Engineer: The target is a bacterial dTTP/UTP pyrophosphatase: MSSTPIILASASHRRLDLLKQLGLSVATLNTDIDESKLRAESPQAYAVRMAKEKMNVAEGLCNDSPAILITADTIVVCDNRVIHKPRVKESGLDALLCLSNREHSVFSAVMVSDGRKSEQVLVESKVTFREISIREASAYWRSGEPIGKAGGYAIQGKGAVFITNICGSYSCVMGLPLYETALMLKKFNIDCILDMK

The starting nanobody, numbered sequentially along its chain, is: QVQLQESGGGLVQAGGSLRLSCAVSGSISNVREAGWYRQAPGKQREFVASITGGGDTYYRDSVKGRFTISRDNAKNTVYLQMNSLKPEDTAVYYCNAEYPDPGLPGFSTNYWGQGTQVTVSS

Co-folded model of the target and the binder:
């Protein structure tokens, strides 16, 4: 096993759980950045830039200590528009009703760096929702689950009952695409399969 | 491996102009995106501007209208024209180039330069 620590620079418990699923021992680090989208920036470019800016902060916080850093950003896109994290009931209901009875995209950007080089990926998964009534959307909001979630739902929770199909990967929709992350970690001499105990 | 070397920094008075150059040791015709970041004393590195392989440009709000990013594929060089410079633009400016992985769609590698100092006096 490598003695170099692996650090997830994310406050997301979902991403931490996904990395632990790979058998990795992972420390965490919070990054605070301005998450404002740039004018005329595409949703894809926005997600990639967020992962990069989080990495810039994480590298500064680690100074010259050797570490393998992982950052990510996840967005939900419908009609070429980012469906942001809802903070109030109105926006949470609007998000679900916008996604109702149609397909949307989830983009997850992931970056891995050792301070000297970095690798990144942008992964798209397409998610199809069944029709969601106003009554269902209100009940889902009252559960508290959609608060602070990209697109106003969580695939790993009660939000799963809205999903009829995924074209892509479950882990991408949760916020950290494991296949692609494992491929990038190999470039840093971490093999999630061959290094199993 | 791709190497990036910035030049064109220096000391300039507020309201002045500078043009930064980033010479890339490999072809830039295949970059997904190239750009400029900056780091002021005591601050974290922040995005400034970028240009895609397709020619689309993006700017941080604080520099939009004053800075222009461009590239010359024949010279393998990326430029940042900085006009109407302000003291708050003082920073080390880093060039970045992102190359797509030829065998793994959606993957890419980032390369960084060593940086060039820009100092804007009032």
């Amino acid at each position: 096993m490598s003695s170099t620590p692996i650090i997830l620079a994310s406050a997301s418990h979902r991403r931490l759980d996904l990395l632990k699923q790979l058998g990795l021992s992972v420390a965490t680090l919070n990054t605070d950045i301005d998450e404002s989208k740039l004018r005329a920036e595409s949703p894809q470019a926005y997600a990639v830039r967020m992962a990069k800016e989080k990495m810039n902060v994480a590298e500064g916080l680690c100074n010259d200590s050797p570490a393998i850093l992982i950052t990510a950003d996840t967005i939900v896109v419908c009609d070429n528009r980012v469906i942001h994290k809802p903070r109030v009931k109105e926006s949470g209901l609007d998000a679900l009703l916008c996604l109702s009875n149609r397909e949307h995209s989830v983009f997850s950007a992931v970056m891995v760096s050792d301070g000297r080089k970095s690798e990144q990926v942008l992964v798209e998964s397409k998610v199809t929702f069944r029709e969601i009534s106003i009554r269902e959307a209100s009940a889902y909001w009252r559960s508290g689950e959609p608060i602070g979630k990209a697109g106003g739902y969580a695939i790993q929770g009660k939000g799963a009952v809205f999903i009829t199909n995924i074209c892509g990967s479950y882990s991408c929709v949760m916020g950290l695409p494991l296949y692609e992350t494992a491929l990038m970690l190999k470039k840093f001499n971490i093999d999630c399969i061959l290094d199993m105990k | 491996q791709v190497q990036l070397q910035e030049s064109g920094g220096g000391l300039v008075q507020a309201g002045g102009s500078l043009r930064l150059s980033c010479a890339v040791s490999g072809s830039i015709s295949n970059v997904r995106e190239a750009g400029w970041y900056r780091q002021a004393p005591g601050k974290q590195r922040e995005f400034v501007a970028s240009i895609t392989g397709g020619g689309d440009t993006y700017y941080r709000d604080s520099v939009k209208g004053r800075f222009t990013i461009s590239r010359d594929n024949a010279k393998n060089t990326v430029y940042l024209q900085m006009n109407s410079l302000k003291p708050e633009d003082t920073a080390v400016y880093y060039c970045n180039a992102e190359y797509p992985d030829p065998g793994l769609p959606g993957f890419s590698t980032n390369y960084w330069g060593q940086g060039t100092q820009v100092t804007v006096s009032s």

Analyst: Every structure and binding outcome here is computed rather than measured.

Engineer: What does Leu104Val do in the binder's CDR3?

Analyst: It is predicted to be neutral. Leu104 rests against the target's Leu183, while the shorter valine makes no lasting contact, and binder Thr109 also loses its packing with target Glu119. The Leu183 contact therefore seems dispensable. The parent sequence stays as it is.

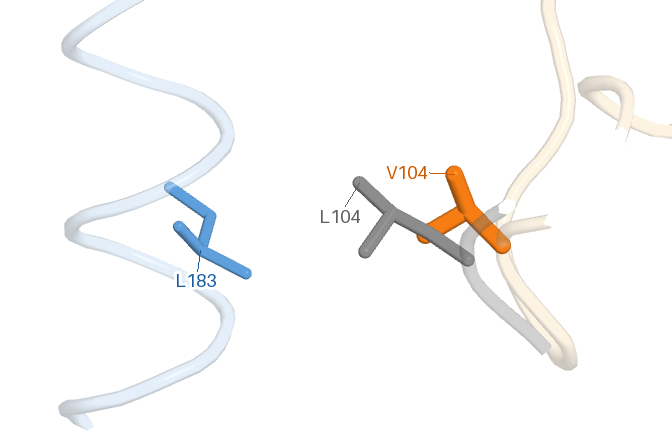
Leu104Val beside target Leu183, with the old side chain in gray, the new one in orange and the target in blue. Dashes in these pictures mark polar contacts in a single prediction; the discussion ignores those that don't recur across predictions.

Engineer: And Phe107Pro, further along that loop?

Analyst: That is predicted to be severely harmful. Phe107 lies against the target's Val121, Glu180, Leu183 and Met184, a mostly hydrophobic patch formed by a strand and a helix. With proline, the binder cannot be placed reliably on the target. Proline removes the aromatic ring and constrains the backbone, and either could be responsible. Phe107 stays.

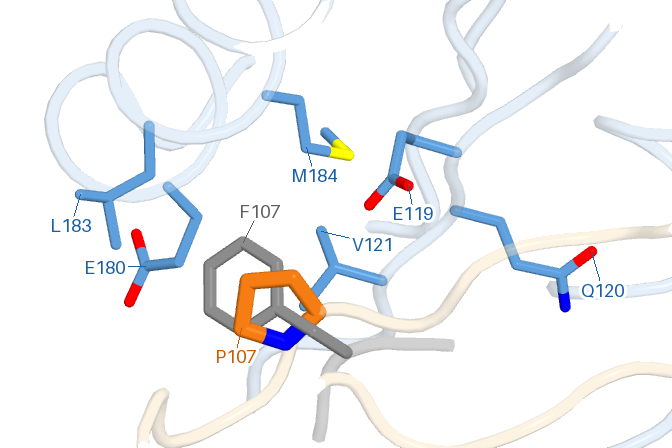
Phe107Pro with target residues including Val121, Glu180, Leu183 and Met184.

Engineer: How about Tyr59His + Ser108Ala, in CDR2 and CDR3?

Analyst: The pair is predicted to be strongly beneficial, and this candidate becomes the parent sequence. Binder residue 59 only grazes target Leu38, whether it is tyrosine or histidine. Ala108 keeps serine's backbone hydrogen bond to target Gln120 and now also packs against that residue. A small nonpolar side chain may sit more comfortably where the two backbones pair, but neither change appears alone, so the credit belongs to the combination.

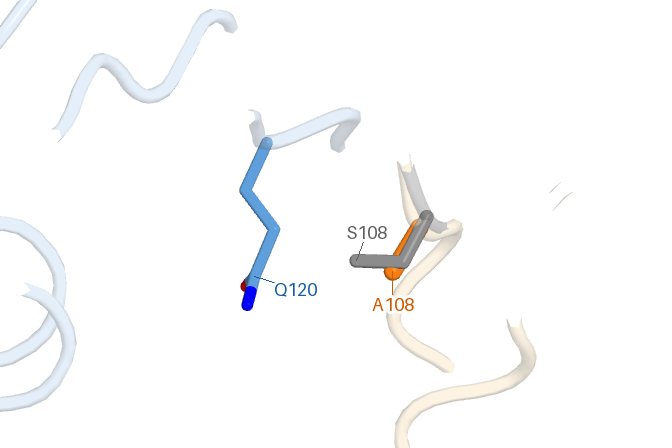
Ser108Ala next to target Gln120.

Engineer: What happens with Asp101Ala + Gly106Arg, both in CDR3?

Analyst: This candidate is predicted to be highly deleterious. Alanine gives up the salt bridge from Asp101 to target Lys187. Arg106 retains glycine's backbone hydrogen bond to target Leu122 and adds packing and a salt bridge with target Glu180. The new ion pair may fail to repay the lost one, or the loop may need glycine's flexibility. The two effects cannot be separated, and both changes are dropped.

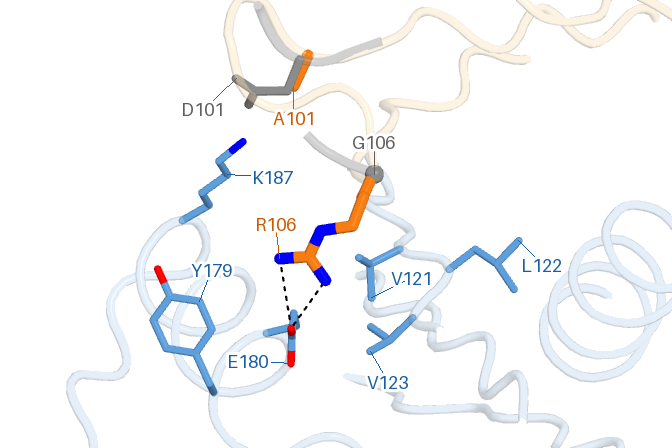
Asp101Ala + Gly106Arg with target residues including Leu122, Glu180 and Lys187.

Engineer: And Tyr58Phe + Gly106Ser, pairing CDR2 with CDR3?

Analyst: Together they are predicted to be harmful. Tyr58 leans on Glu41 in a target loop, and phenylalanine touches both Ala40 and Glu41 there. Ser106 preserves the backbone bond to target Leu122, while binder Trp112 gains contact with target Lys52. These contacts do not explain the setback. The parent sequence is unchanged.

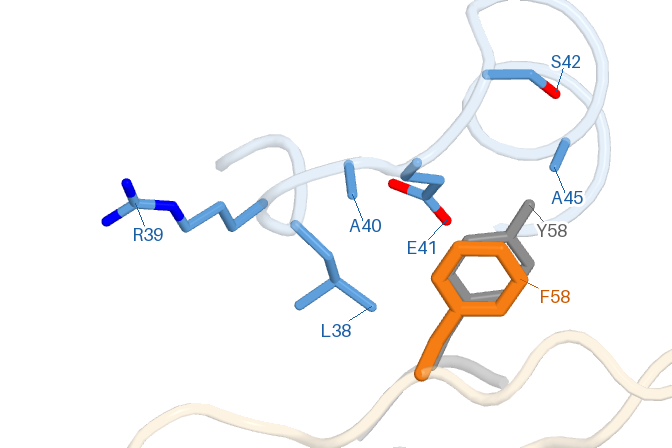
Tyr58Phe near target Leu38 through Ser42 and Ala45.

Engineer: How does Leu104Trp fare in CDR3?

Analyst: Tryptophan is predicted to be deleterious. In this parent sequence Leu104 only brushes target Leu183, and the larger ring makes fuller contact with it. Since valine loses that contact at no evident cost, the site seems to offer little reward, and a bulky ring may be awkward for the loop to accommodate. Leucine remains.

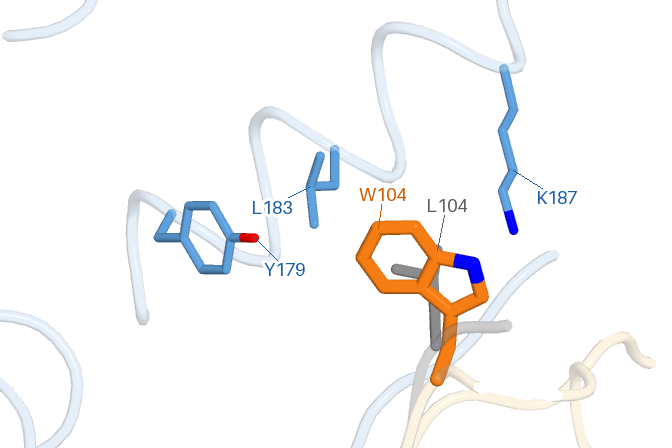
Leu104Trp with target Tyr179, Leu183 and Lys187.

Engineer: What about Gly106Asp + Ala108Leu, in the same loop?

Analyst: The combination is predicted to be harmful and is not kept. Asp106 loses the backbone bond to target Leu122 and merely skims Val121, while Leu108 maintains alanine's backbone bond and packing with target Gln120.

The whole binder also shifts. Its Arg45 gains a salt bridge to target Glu59, and its Leu104 settles against target Leu183 and Lys187. In exchange, framework Tyr37 leaves target Lys52, and framework Phe47 leaves target Leu38 and Arg49. Larger side chains along the paired backbones may pull the framework out of place, though either change could be the cause.

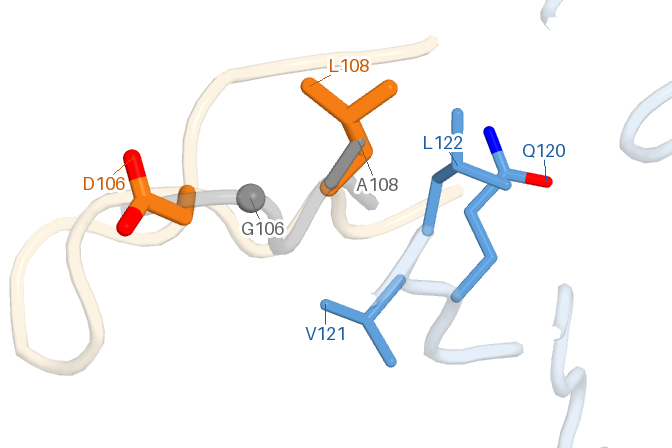
Gly106Asp + Ala108Leu along target Gln120, Val121 and Leu122.

Engineer: What is the effect of Asn110Gln, near the end of CDR3?

Analyst: It is predicted to be very harmful. Asn110 hydrogen bonds to the target's Lys52 and Gln120, nestles against Met111 and pairs its backbone with Ser118. Glutamine keeps the bonds to Ser118 and Gln120, but loses the Met111 contact and touches Lys52 without a hydrogen bond. Binder Tyr37 also loses contact with that lysine. The amide chemistry is the same, so the extra methylene probably spoils a close fit. Asparagine is retained.

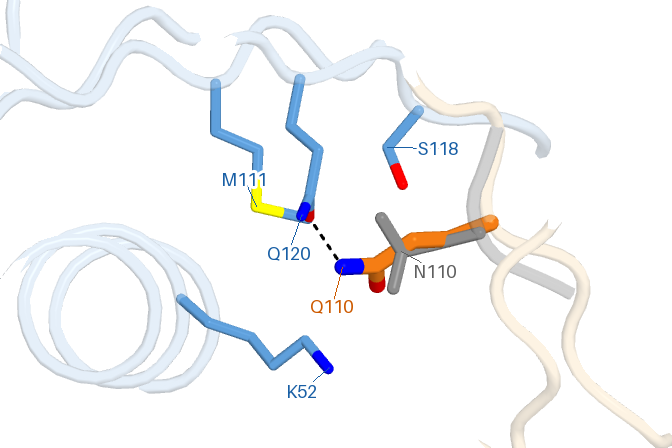
Asn110Gln among target Lys52, Met111, Ser118 and Gln120.

Engineer: What does Tyr58Phe do by itself?

Analyst: Alone, it is predicted to be deleterious, so it is set aside. As before, the ring goes from contacting target Glu41 to contacting both Ala40 and Glu41, which gives no clear reason for the decline. This change could account for the earlier result with Gly106Ser, leaving the effect of that serine unknown.

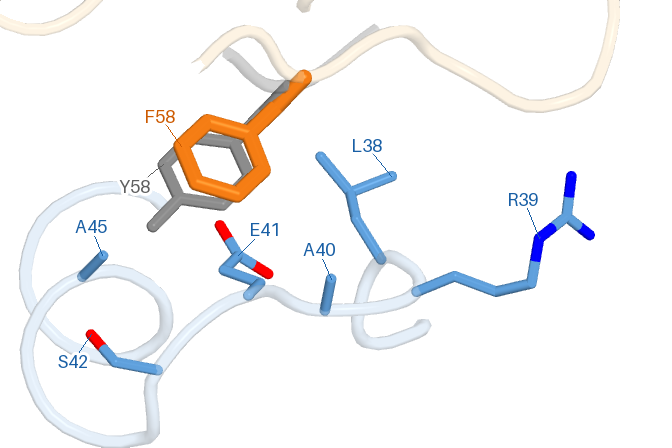
Tyr58Phe with target residues including Ala40 and Glu41.

Engineer: And Gly53Ser, in CDR2?

Analyst: Serine is predicted to be helpful and joins the parent sequence. Neither residue makes a persistent contact with the target, so the interface offers no direct explanation. Replacing a flexible glycine might steady CDR2, but that is only an inference.

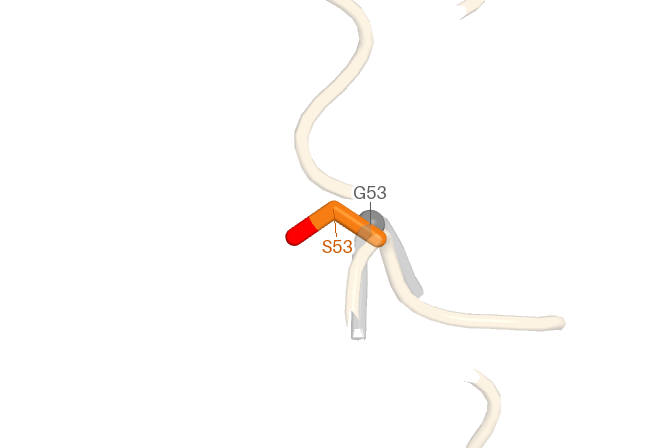
Gly53Ser, with no target residue near enough to be drawn.

Engineer: How does Tyr58Val compare with that parent sequence?

Analyst: This change is predicted to be beneficial, and it is carried forward. Tyr58 now lies against the target's Ala40, Glu41 and Ala45. Valine keeps Ala40 and Glu41 but trades Ala45 for Leu38. A compact, branched side chain may fit this loop and its leucine better than an aromatic ring does. Valine and phenylalanine both lack the hydroxyl yet have opposite outcomes, which suggests that shape matters and the hydroxyl is not essential.

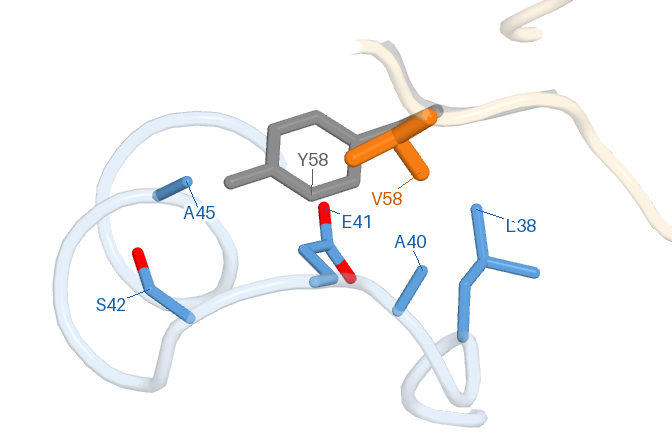
Tyr58Val beside target Leu38, Ala40, Glu41, Ser42 and Ala45.

Engineer: What about Val31Ile, in CDR1?

Analyst: It is predicted to be harmless, with no gain either. Neither side chain stays in contact with the target, so the added carbon apparently has nothing to engage. The parent sequence keeps valine.

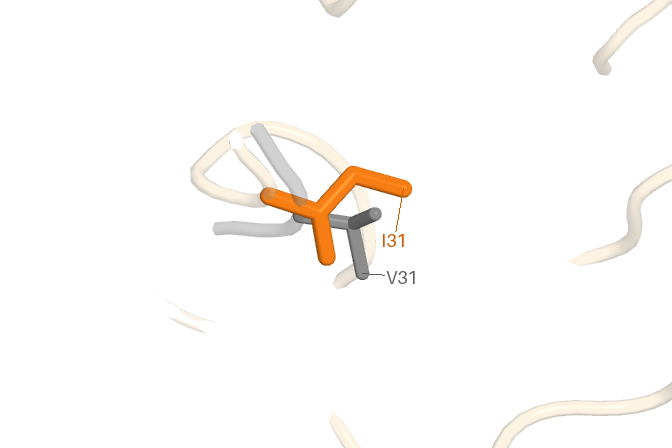
Val31Ile, with no target residue close enough to show.

Engineer: And Asn110Tyr, back in CDR3?

Analyst: Tyrosine is predicted to be strongly deleterious. In the current parent sequence, Asn110 sits against target Met111 and Ser118 and bonds to the Ser118 backbone. Tyrosine keeps that bond and the Met111 contact, presses against target Lys52 and Gln120, and hydrogen bonds to Gln120. However, binder Asn96 loses its hydrogen bond to Lys52. Both larger replacements at 110 thus disturb another binder residue's contact with this lysine, which suggests crowding. Asn110 stays.

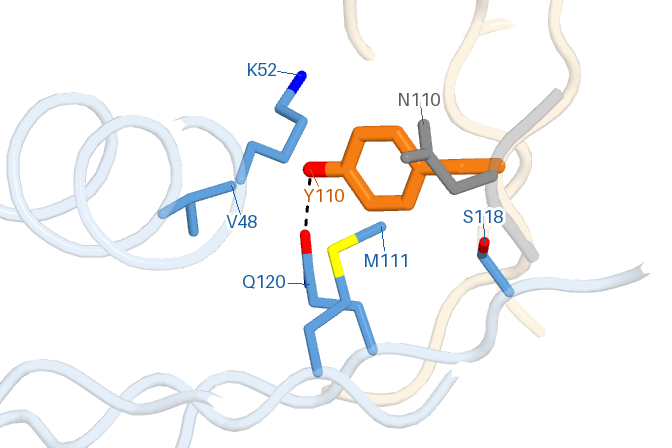
Asn110Tyr among target Val48, Lys52, Met111, Ser118 and Gln120.

Engineer: What does the neighboring change Thr109Arg do?

Analyst: That candidate is predicted to be neutral. Thr109 touches target Glu119 and hydrogen bonds to it. Arginine forms a salt bridge with Glu119, but also lies against target Lys117, bringing positive charges together. The attraction and repulsion may roughly cancel, and threonine is kept.

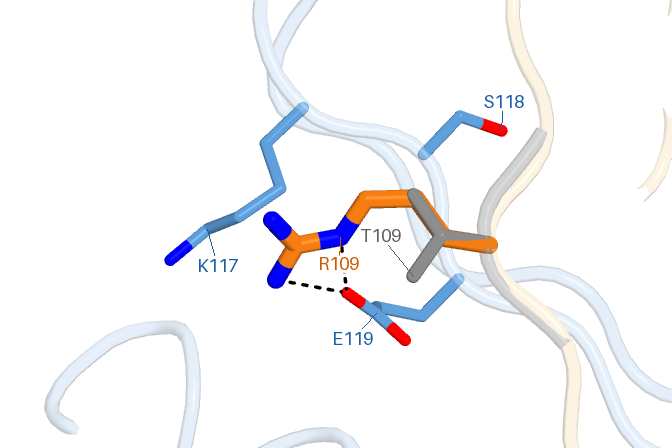
Thr109Arg with target Lys117, Ser118 and Glu119.

Engineer: How about Arg32His, in CDR1?

Analyst: Histidine is predicted to be harmless but no improvement, so it is not adopted. Arg32 has only a glancing contact with target Gln120, and histidine has no consistent one. That contact seems to contribute little.

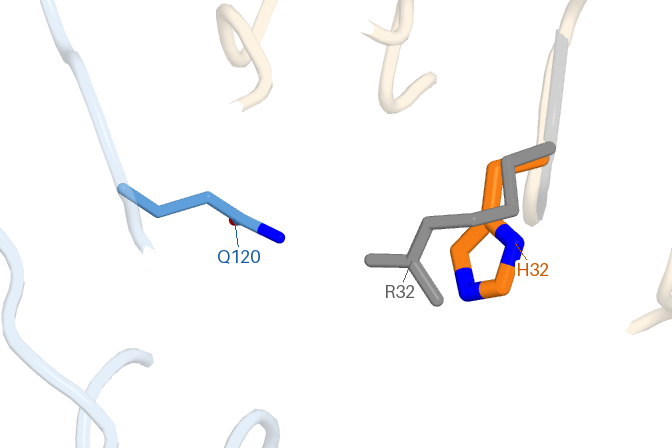
Arg32His near target Gln120.

Engineer: Which design comes out best overall?

Analyst: The one carrying Gly53Ser + Tyr58Val + Tyr59His + Ser108Ala. It is predicted to bind far better than the starting nanobody, and its interface is modelled with confidence. Its sequence is: QVQLQESGGGLVQAGGSLRLSCAVSGSISNVREAGWYRQAPGKQREFVASITSGGDTVHRDSVKGRFTISRDNAKNTVYLQMNSLKPEDTAVYYCNAEYPDPGLPGFATNYWGQGTQVTVSS

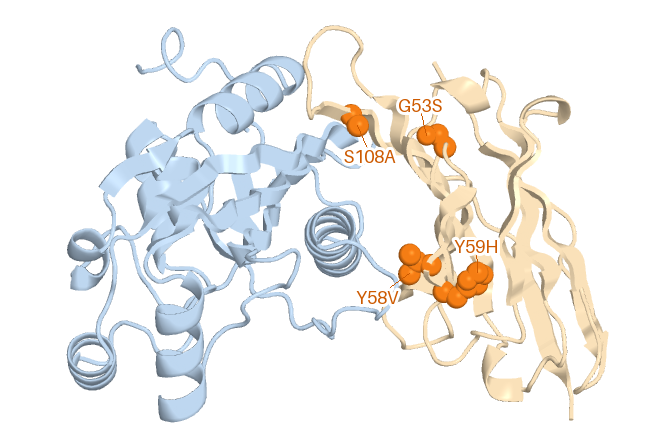
The whole final complex, with the target in pale blue, the binder in pale orange and the side chains that differ from the start as orange spheres.

Engineer: So what does this target want from a binder?

Analyst: The predictions favor a CDR3 that runs along the target's strand, with binder Gly106, Ala108 and Asn110 making backbone bonds to target Leu122, Gln120 and Ser118, respectively. Compact residues appear to suit these positions, although the evidence at 106 and 108 comes only from paired changes. Between them, Phe107 supplies a hydrophobic ring for the patch around target Val121, Leu183 and Met184.

The favored design also meets the target's lysines with acidic side chains, binder Glu98 at Lys52 and binder Asp101 at Lys187. The binder's Tyr37, Asn96 and Trp112 further surround Lys52, while its Gln44, Arg45 and Phe47 cover the nearby target helix and loop. None of these positions is varied alone, so their importance is inferred from contacts. In CDR2, the predictions prefer valine at 58 against target Leu38, Ala40 and Glu41, and serine at 53 away from the interface, with His59 carried along with Ala108.

They disfavor proline at binder position 107, glutamine or tyrosine at 110, tryptophan at 104 and phenylalanine at 58, as well as every candidate that replaces Gly106. Added contacts alone are a poor guide, and the predictions favor keeping the backbone pairing and the arrangement around target Lys52 intact.